Engineer: The target is an alpha/beta hydrolase from Thermus: MRRAGYLHLYGLNLVFDRVGKGPPVLLVAEEASRWPEALPEGYAFYLLDLPGYGRTEGPRMAPEELAHFVAGFAVMMNLGAPWVLLRGLGLALGPHLEALGLRALPAEGVEVAEVLSSKLSYGNIDLGGNL

The starting nanobody, numbered sequentially along its chain, is: QGQLVESGGGLVQPGGSLRLSCADAGDISILDDMAWYRQAPGKERELVARILGDVLTVYADFVKGRFTISRDNAKSTLYLQMNSLKPEDTAMYYCARIEFDVTLGRFKTYWGQGTRVTVSA

Co-folded model of the target and the binder:
């Protein structure tokens, strides 16, 4: 079951959904509703509404600035350096997230379970090239 | 808003070590993206290392494990421990703090004045 929450972050109230237990994974598109209702077990998913989208009020921003909000979320929620899966607008954040020390993967047109299962099967795969 | 003041630069022989400090008269937040940049004469300013929070760190490829970035938020201070220094590390080293300006809806970069590091045989 998904539960809504919010975090005061960089002077804005960022809204997100949380579901599941386990290692944290961030799901980043324009907003949480872009992701499927059914998500795999074994992870704690955080589904963000980016500033200016969904339930998060704020100015529209460039991908680099949106990536800072995602990284700031991970810091403030004490999630370490979680995997970040990207769809829609979130795809533009990938290089900027890597520049901030996060690991990001495109998940457009692919099931969340499949993306994560592939990572577990092949160890620490990220956009920074662990393989 | 604060002034960033770098210190700890100097003249050192190849293989030597230096520890750079960057103090901010104002408070810094764990959410401020902090970085060290360097600029050699006639070259563009380049990233050396950056840190956000206490676990999100990035190093330029040329660092190759020789430098370590860290921060002490209680002292509002950023550090760069520089080991195994080489002549090509000779440059002005600048502290940078990146913070979000809610009014403008964008991140802004604040720069220090720099501290000189010279590595010569």
């Amino acid at each position: 079951m998904r539960r809504a929450g919010y975090l005061h972050l960089y002077g804005l109230n960022l809204v997100f959904d949380r579901v599941g237990k386990g290692p944290p994974v961030l799901l980043v598109a324009e907003e949480a509703s872009r992701w499927p209702e059914a998500l795999p077990e074994g992870y704690a998913f955080y589904l963000l509404d980016l500033p200016g989208y969904g339930r998060t009020e704020g100015p529209r921003m460039a991908p680099e600035e949106l990536a800072h909000f995602v990284a700031g979320f991970a810091v403030m929620m004490n999630l370490g350096a979680p995997w970040v899966l990207l769809r829609g607008l979130g795809l533009a954040l990938g290089p900027h997230l890597e520049a901030l020390g996060l690991r990001a993967l495109p998940a457009e047109g692919v099931e969340v379970a499949e993306v994560l299962s592939s990572k577990l099967s092949y160890g620490n795969i990220d956009l920074g090239g662990n393989l | 808003q604060g002034q960033l003041v770098e210190s700890g630069g100097g003249l050192v022989q190849p293989g030597g070590s230096l520890r750079l400090s960057c103090a901010d008269a104002g408070d810094i937040s764990i959410l401020d993206d902090m970085a060290w940049y360097r600029q050699a004469p006639g070259k563009e300013r380049e990233l050396v290392a950056r840190i956000l929070g206490d676990v999100l760190t990035v190093y330029a490829d040329f660092v190759k494990g020789r430098f370590t970035i860290s921060r002490d938020n209680a002292k509002s201070t950023l550090y760069l421990q520089m080991n195994s220094l080489k002549p090509e590390d000779t440059a002005m080293y600048y502290c940078a703090r990146i913070e979000f300006d809610v009014t403008l809806g964008r991140f802004k970069t604040y720069w220090g004045q720099g501290t000189r590091v010279t590595v010569s045989a």

Analyst: None of these binders has been made or tested; all structures and binding outcomes are predictions.

Engineer: The first step is D33→R/G53→Q. Binder D33 in CDR1 hydrogen-bonds to target H68, and G53 in CDR2 grazes target V75. Is the pair tolerated without loss of predicted affinity?

Analyst: No, predicted affinity falls sharply, and no reliable pose emerges. Losing the hydrogen bond or crowding the target helix could each explain it.

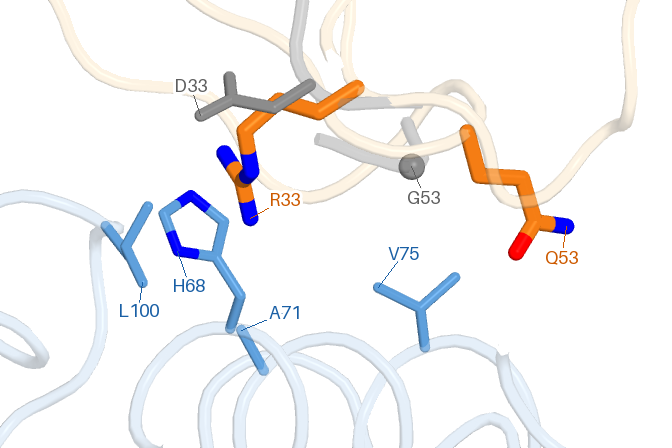
D33→R/G53→Q, with old side chains gray, new ones orange, and target H68, A71, V75 and L100 blue. Dashes in these pictures mark polar contacts in a single prediction; the description keeps to bonds found in a majority of the models.

Engineer: Binder R50 rests against target L100, while R106 in CDR3 brushes target E65. Evaluate R50→N/R106→H against the baseline.

Analyst: It probably matches the baseline, so we keep the starting design. N50 only skims target A99 and L100, while H106 hydrogen-bonds to target E65. A loss and a gain may cancel.

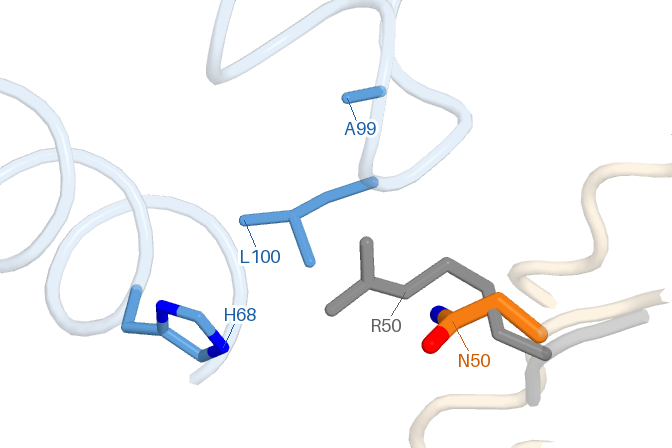
R50→N beside target H68, A99 and L100.

Engineer: Binder L52 packs against target A71, and R106 brushes target E65. Does L52→G/R106→L improve predicted binding?

Analyst: No, it is predicted to bind far worse, with no dependable placement. Glycine removes a hydrophobic contact and may loosen CDR2, though R106→L could contribute.

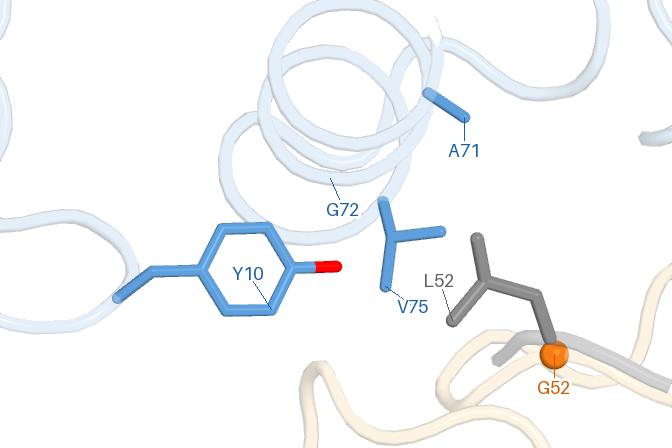
L52→G laid onto the baseline pose, with target Y10, A71, G72 and V75.

Engineer: Binder D33 hydrogen-bonds to target H68. Binder F107 contacts target Y10, E65, H68 and F69, with a backbone hydrogen bond to E65. Describe how D33→T/F107→L compares with the baseline.

Analyst: It is predicted to bind more tightly and becomes the baseline. T33 keeps the bond to H68, and L107 lies against target E64, E65 and H68. Binder F100 gains target E65, and binder V102 gains target Y10. The smaller leucine may let CDR3 settle better, but neither substitution is assessed alone.

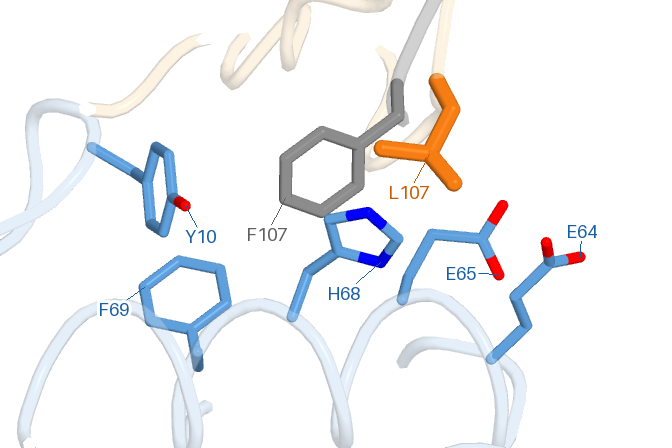
F107→L with target Y10, E64, E65, H68 and F69.

Engineer: Binder R106 grazes target E65, and L107 meets target E64, E65 and H68. Claim: R106→K/L107→H and the baseline are predicted to bind about equally. True or false?

Analyst: False; modelled binding is weaker. K106 has no lasting contact, and H107 only skims E64 and H68. The hydrogen bonds from binder L31 to target Y10 and binder T33 to target H68 disappear. A more polar histidine may replace leucine's packing poorly.

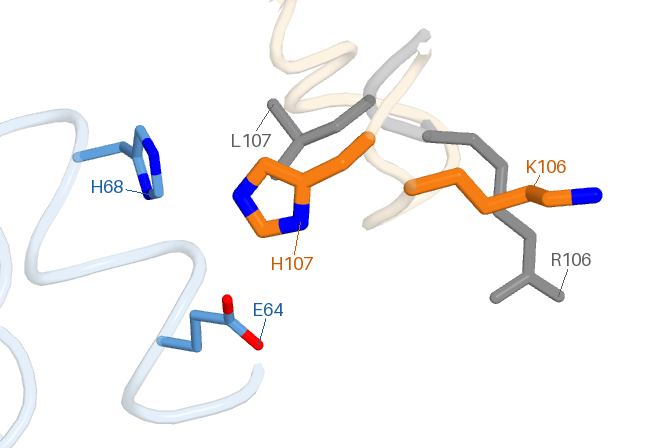
R106→K/L107→H with target E64 and H68, the old binder laid onto the new pose.

Engineer: Binder F100 touches target Y10, M61, E65 and F69, while binder T103 has no steady partner. Does predicted affinity survive F100→L/T103→A?

Analyst: Yes, predicted affinity even improves, making this the baseline. Binder L100 contacts target Y10, E65, H68 and F69, and binder V102 gains target P59, although T33 loses its bond to target H68 and binder L56 loses target A71. A103 has no steady partner either, so a better leucine fit is plausible but unproven.

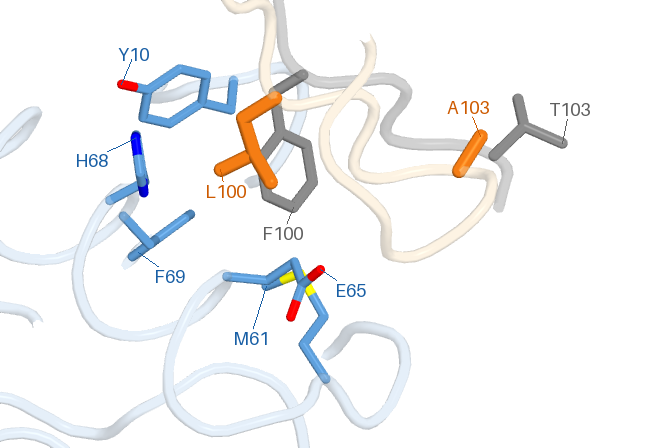
F100→L/T103→A with target Y10, M61, E65, H68 and F69.

Engineer: Binder T33 now grazes target H68 and L100, and L56 rests on target A81 and L102. Evaluate T33→K/L56→V.

Analyst: It probably falls far short of the baseline, and its pose is uncertain. Like the earlier arginine, lysine may be too long or too positive for position 33, while valine may not reach leucine's partners.

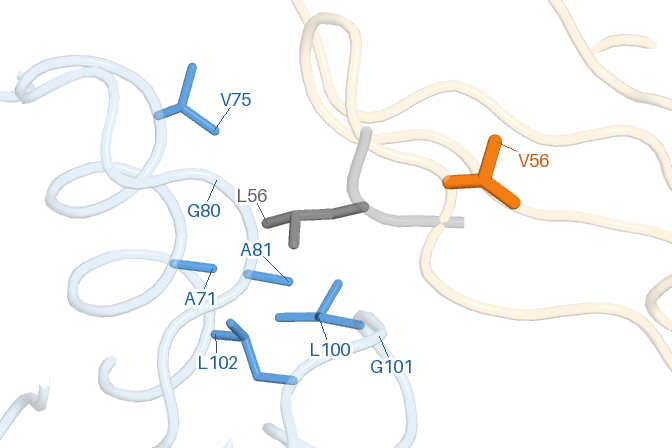
L56→V laid onto the baseline pose, near target A71, V75, A81 and L102.

Engineer: With binder L56 on target A81 and L102, and R106 brushing target E65, does L56→Y/R106→Y raise predicted binding?

Analyst: No, computed binding is much worse, without a convincing pose. Tyrosine may be too bulky for the hydrophobic patch around position 56, though the two effects are not separated.

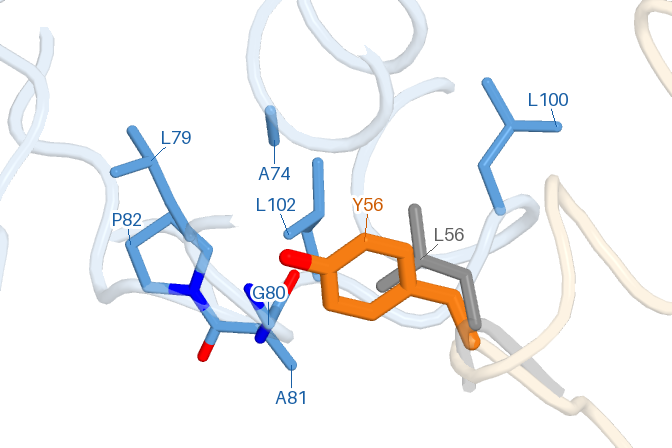
L56→Y laid onto the baseline pose, near target G80, A81, L100 and L102.

Engineer: Binder R50 now hydrogen-bonds to the backbone of target A99, and L56 touches target A81 and L102. Describe how R50→Y/L56→Y compares.

Analyst: It is expected to bind far more weakly, and no trustworthy pose appears. Both variants carrying Y56 fare badly, which casts suspicion on that ring, but replacing R50 may also matter.

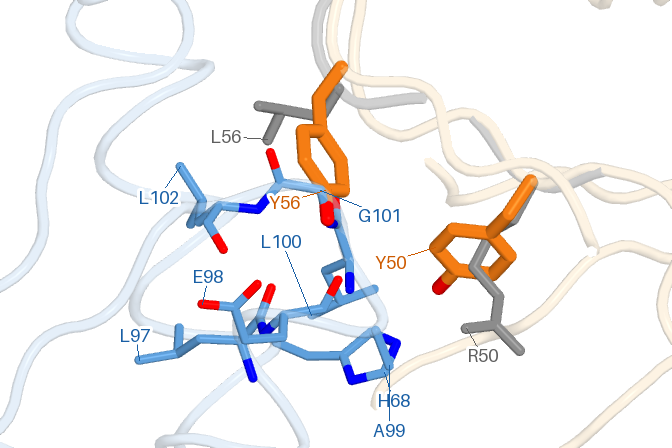
R50→Y/L56→Y laid onto the baseline pose, near target H68, A99, L100 and L102.

Engineer: Binder I30 leans on target V75, and L107 on target E64, E65 and H68. True or false: I30→E/L107→H leaves predicted binding about equal?

Analyst: False; it is predicted to bind far worse, with no reliable placement. H107 already appears in a poorer variant, and putting a charge beside hydrophobic V75 may add a penalty.

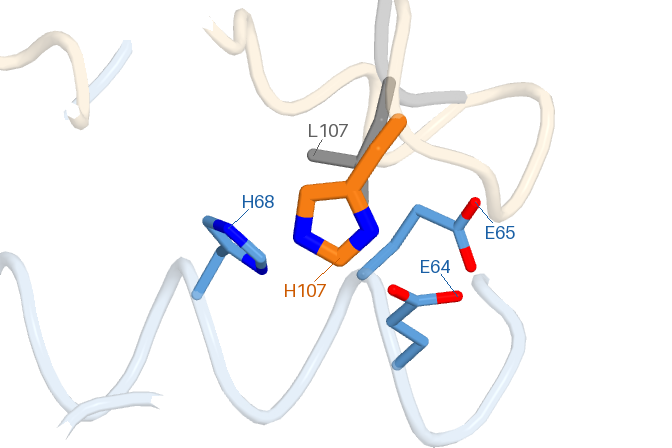
L107→H laid onto the baseline pose, with target E64, E65 and H68.

Engineer: Binder T57 skims target G101, and V102 contacts target Y10, L12, P59 and M61. Is T57→I/V102→M tolerated without losing predicted affinity?

Analyst: Yes, and modelled affinity rises, so this becomes the baseline. I57 still only skims G101, while M102 keeps valine's partners and adds target F69. Binder T33 regains its bond to target H68, L52 also meets H68, and L56 recovers target A71. Methionine's longer, flexible chain may fill the hydrophobic patch better, though I57 could help indirectly.

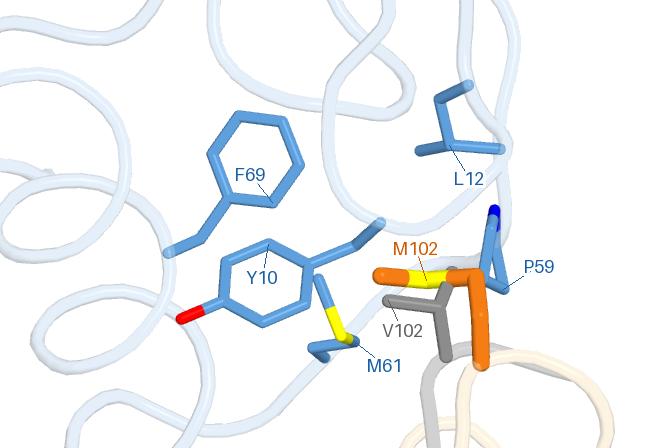
V102→M with target Y10, L12, P59, M61 and F69.

Engineer: Binder M102 touches target Y10, L12, P59, M61 and F69, while binder G105 grazes target M61 and E65. Evaluate M102→D/G105→V.

Analyst: It probably underperforms the baseline by a wide margin. D102 keeps only Y10, V105 takes up P59 and M61, and the pose shifts. Binder L31, L52 and V58 lose target V75, H68 and L100, respectively. A short, charged aspartate likely suits this nonpolar patch poorly, and valine may reshape the loop.

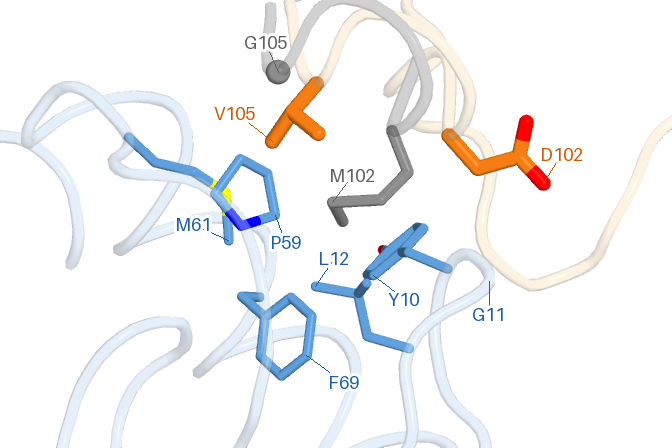
M102→D/G105→V near target Y10, L12, P59, M61 and F69.

Engineer: Binder I57 brushes target G101, and M102 occupies that same patch. Does I57→P/M102→A strengthen predicted binding?

Analyst: No, predicted binding weakens. P57 makes no lasting contact, A102 reaches only target Y10 and L12, and binder L107 loses a backbone hydrogen bond to target E65. Alanine probably underfills the patch, while proline may distort CDR2.

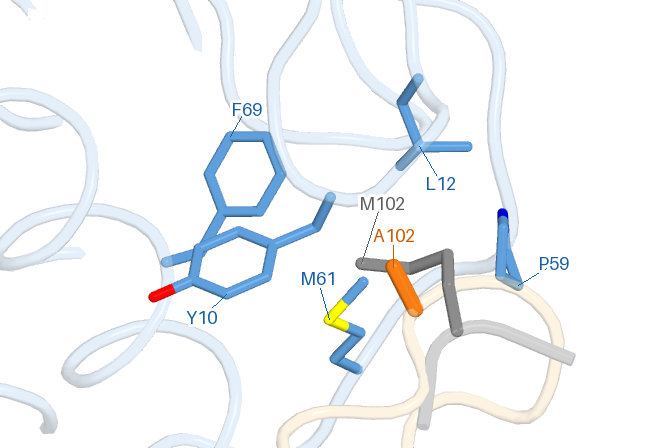
M102→A with target Y10, L12, P59, M61 and F69.

Engineer: Binder I57 skims target G101. Binder L107 lies on target E64, E65 and H68, its backbone bonded to E65. Describe how I57→G/L107→K compares.

Analyst: It is modelled to bind far more weakly. Neither new residue holds a contact, and binder L100 loses target E65 and F69, although M102 gains a backbone hydrogen bond with target Y10. Lysine forms no steady salt bridge to the glutamates, suggesting that packing matters more here than opposite charge. Glycine may also loosen CDR2.

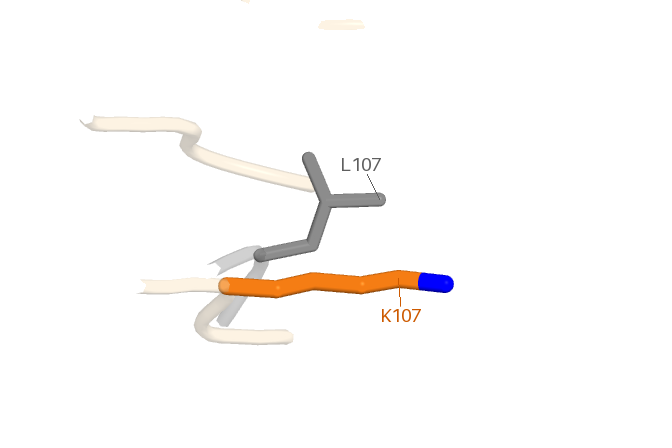
L107→K, the old binder laid onto the new pose, with no target residue near enough to draw.

Engineer: Binder R50 bonds to the backbone of target A99, and G53 grazes target V75. Claim: R50→W/G53→I matches the baseline in predicted binding. True or false?

Analyst: False; computed binding is far worse, with no credible pose. Either larger side chain could crowd the interface, but no contacts are available to tell which.

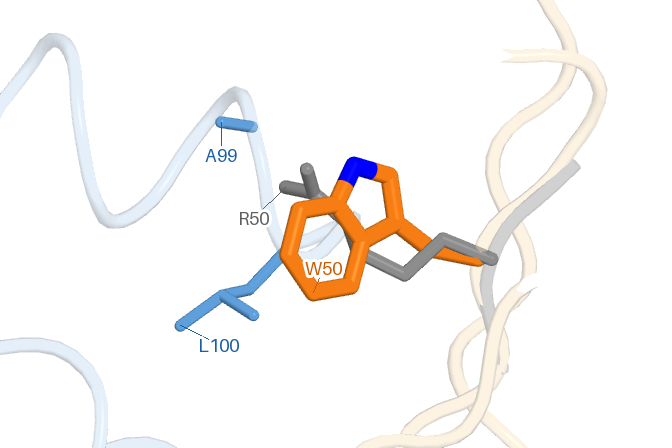
R50→W laid onto the baseline pose, with target A99 and L100.

Engineer: Binder G53 brushes target V75, and L56 contacts target A71, V75, A81 and L102. Is G53→M/L56→T tolerated with predicted affinity intact?

Analyst: No, predicted affinity drops steeply, and the pose is unresolved. Position 53 may lack room for a larger residue, and threonine is shorter and more polar than leucine.

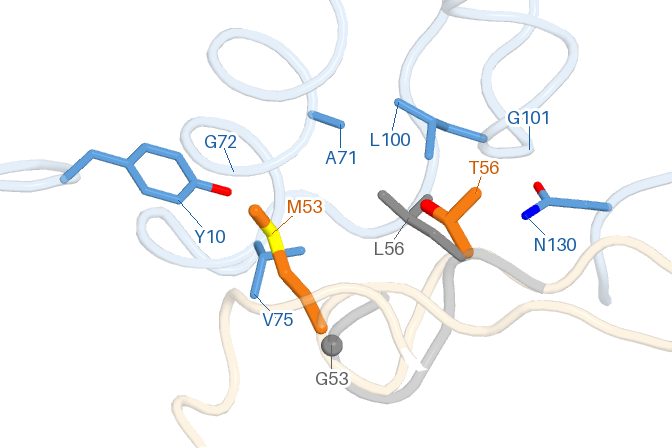
G53→M/L56→T laid onto the baseline pose, near target A71, G72, V75 and L100.

Engineer: Which design ranks highest overall?

Analyst: The one carrying D33→T/T57→I/F100→L/V102→M/T103→A/F107→L, with a confidently modelled interface and far better predicted binding than the start: QGQLVESGGGLVQPGGSLRLSCADAGDISILDTMAWYRQAPGKERELVARILGDVLIVYADFVKGRFTISRDNAKSTLYLQMNSLKPEDTAMYYCARIELDMALGRLKTYWGQGTRVTVSA

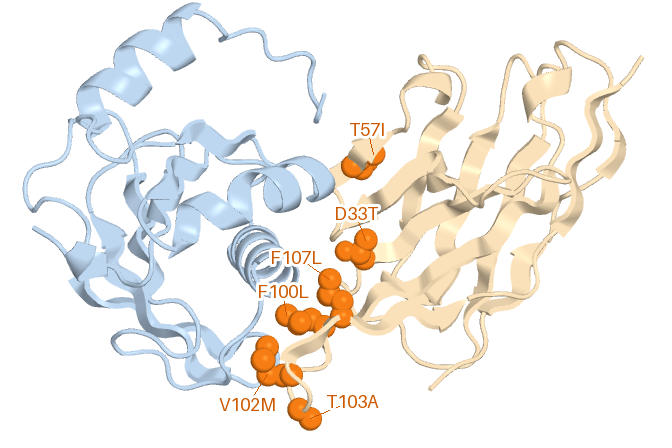
The final complex, target pale blue and binder pale orange, with side chains that differ from the start as orange spheres.

Engineer: What does this target want from a binder?

Analyst: The predictions favor nonaromatic, hydrophobic side chains in CDR3: leucine at 100 against target Y10, E65 and F69, methionine at 102 across target Y10, L12, P59, M61 and F69, and leucine at 107 along target E64, E65 and H68.

In CDR1, they favor I30 on target V75, L31 spanning target L9, Y10, G72, V75 and M76, and a small hydrogen-bonding residue at 33 for target H68. In CDR2, L52 and L56 pack around target A71, V55 and V58 meet target G80 and L100, and R50 bonds to the backbone of target A99.

They disfavor long positive residues at binder position 33, charge at 30, 102 or 107, histidine at 107, shrinking 52 or 102, enlarging G53, and aromatic residues at 50 or 56. Shorter residues at 56 also fare poorly. Every substitution comes paired with another, so these individual preferences remain inferences.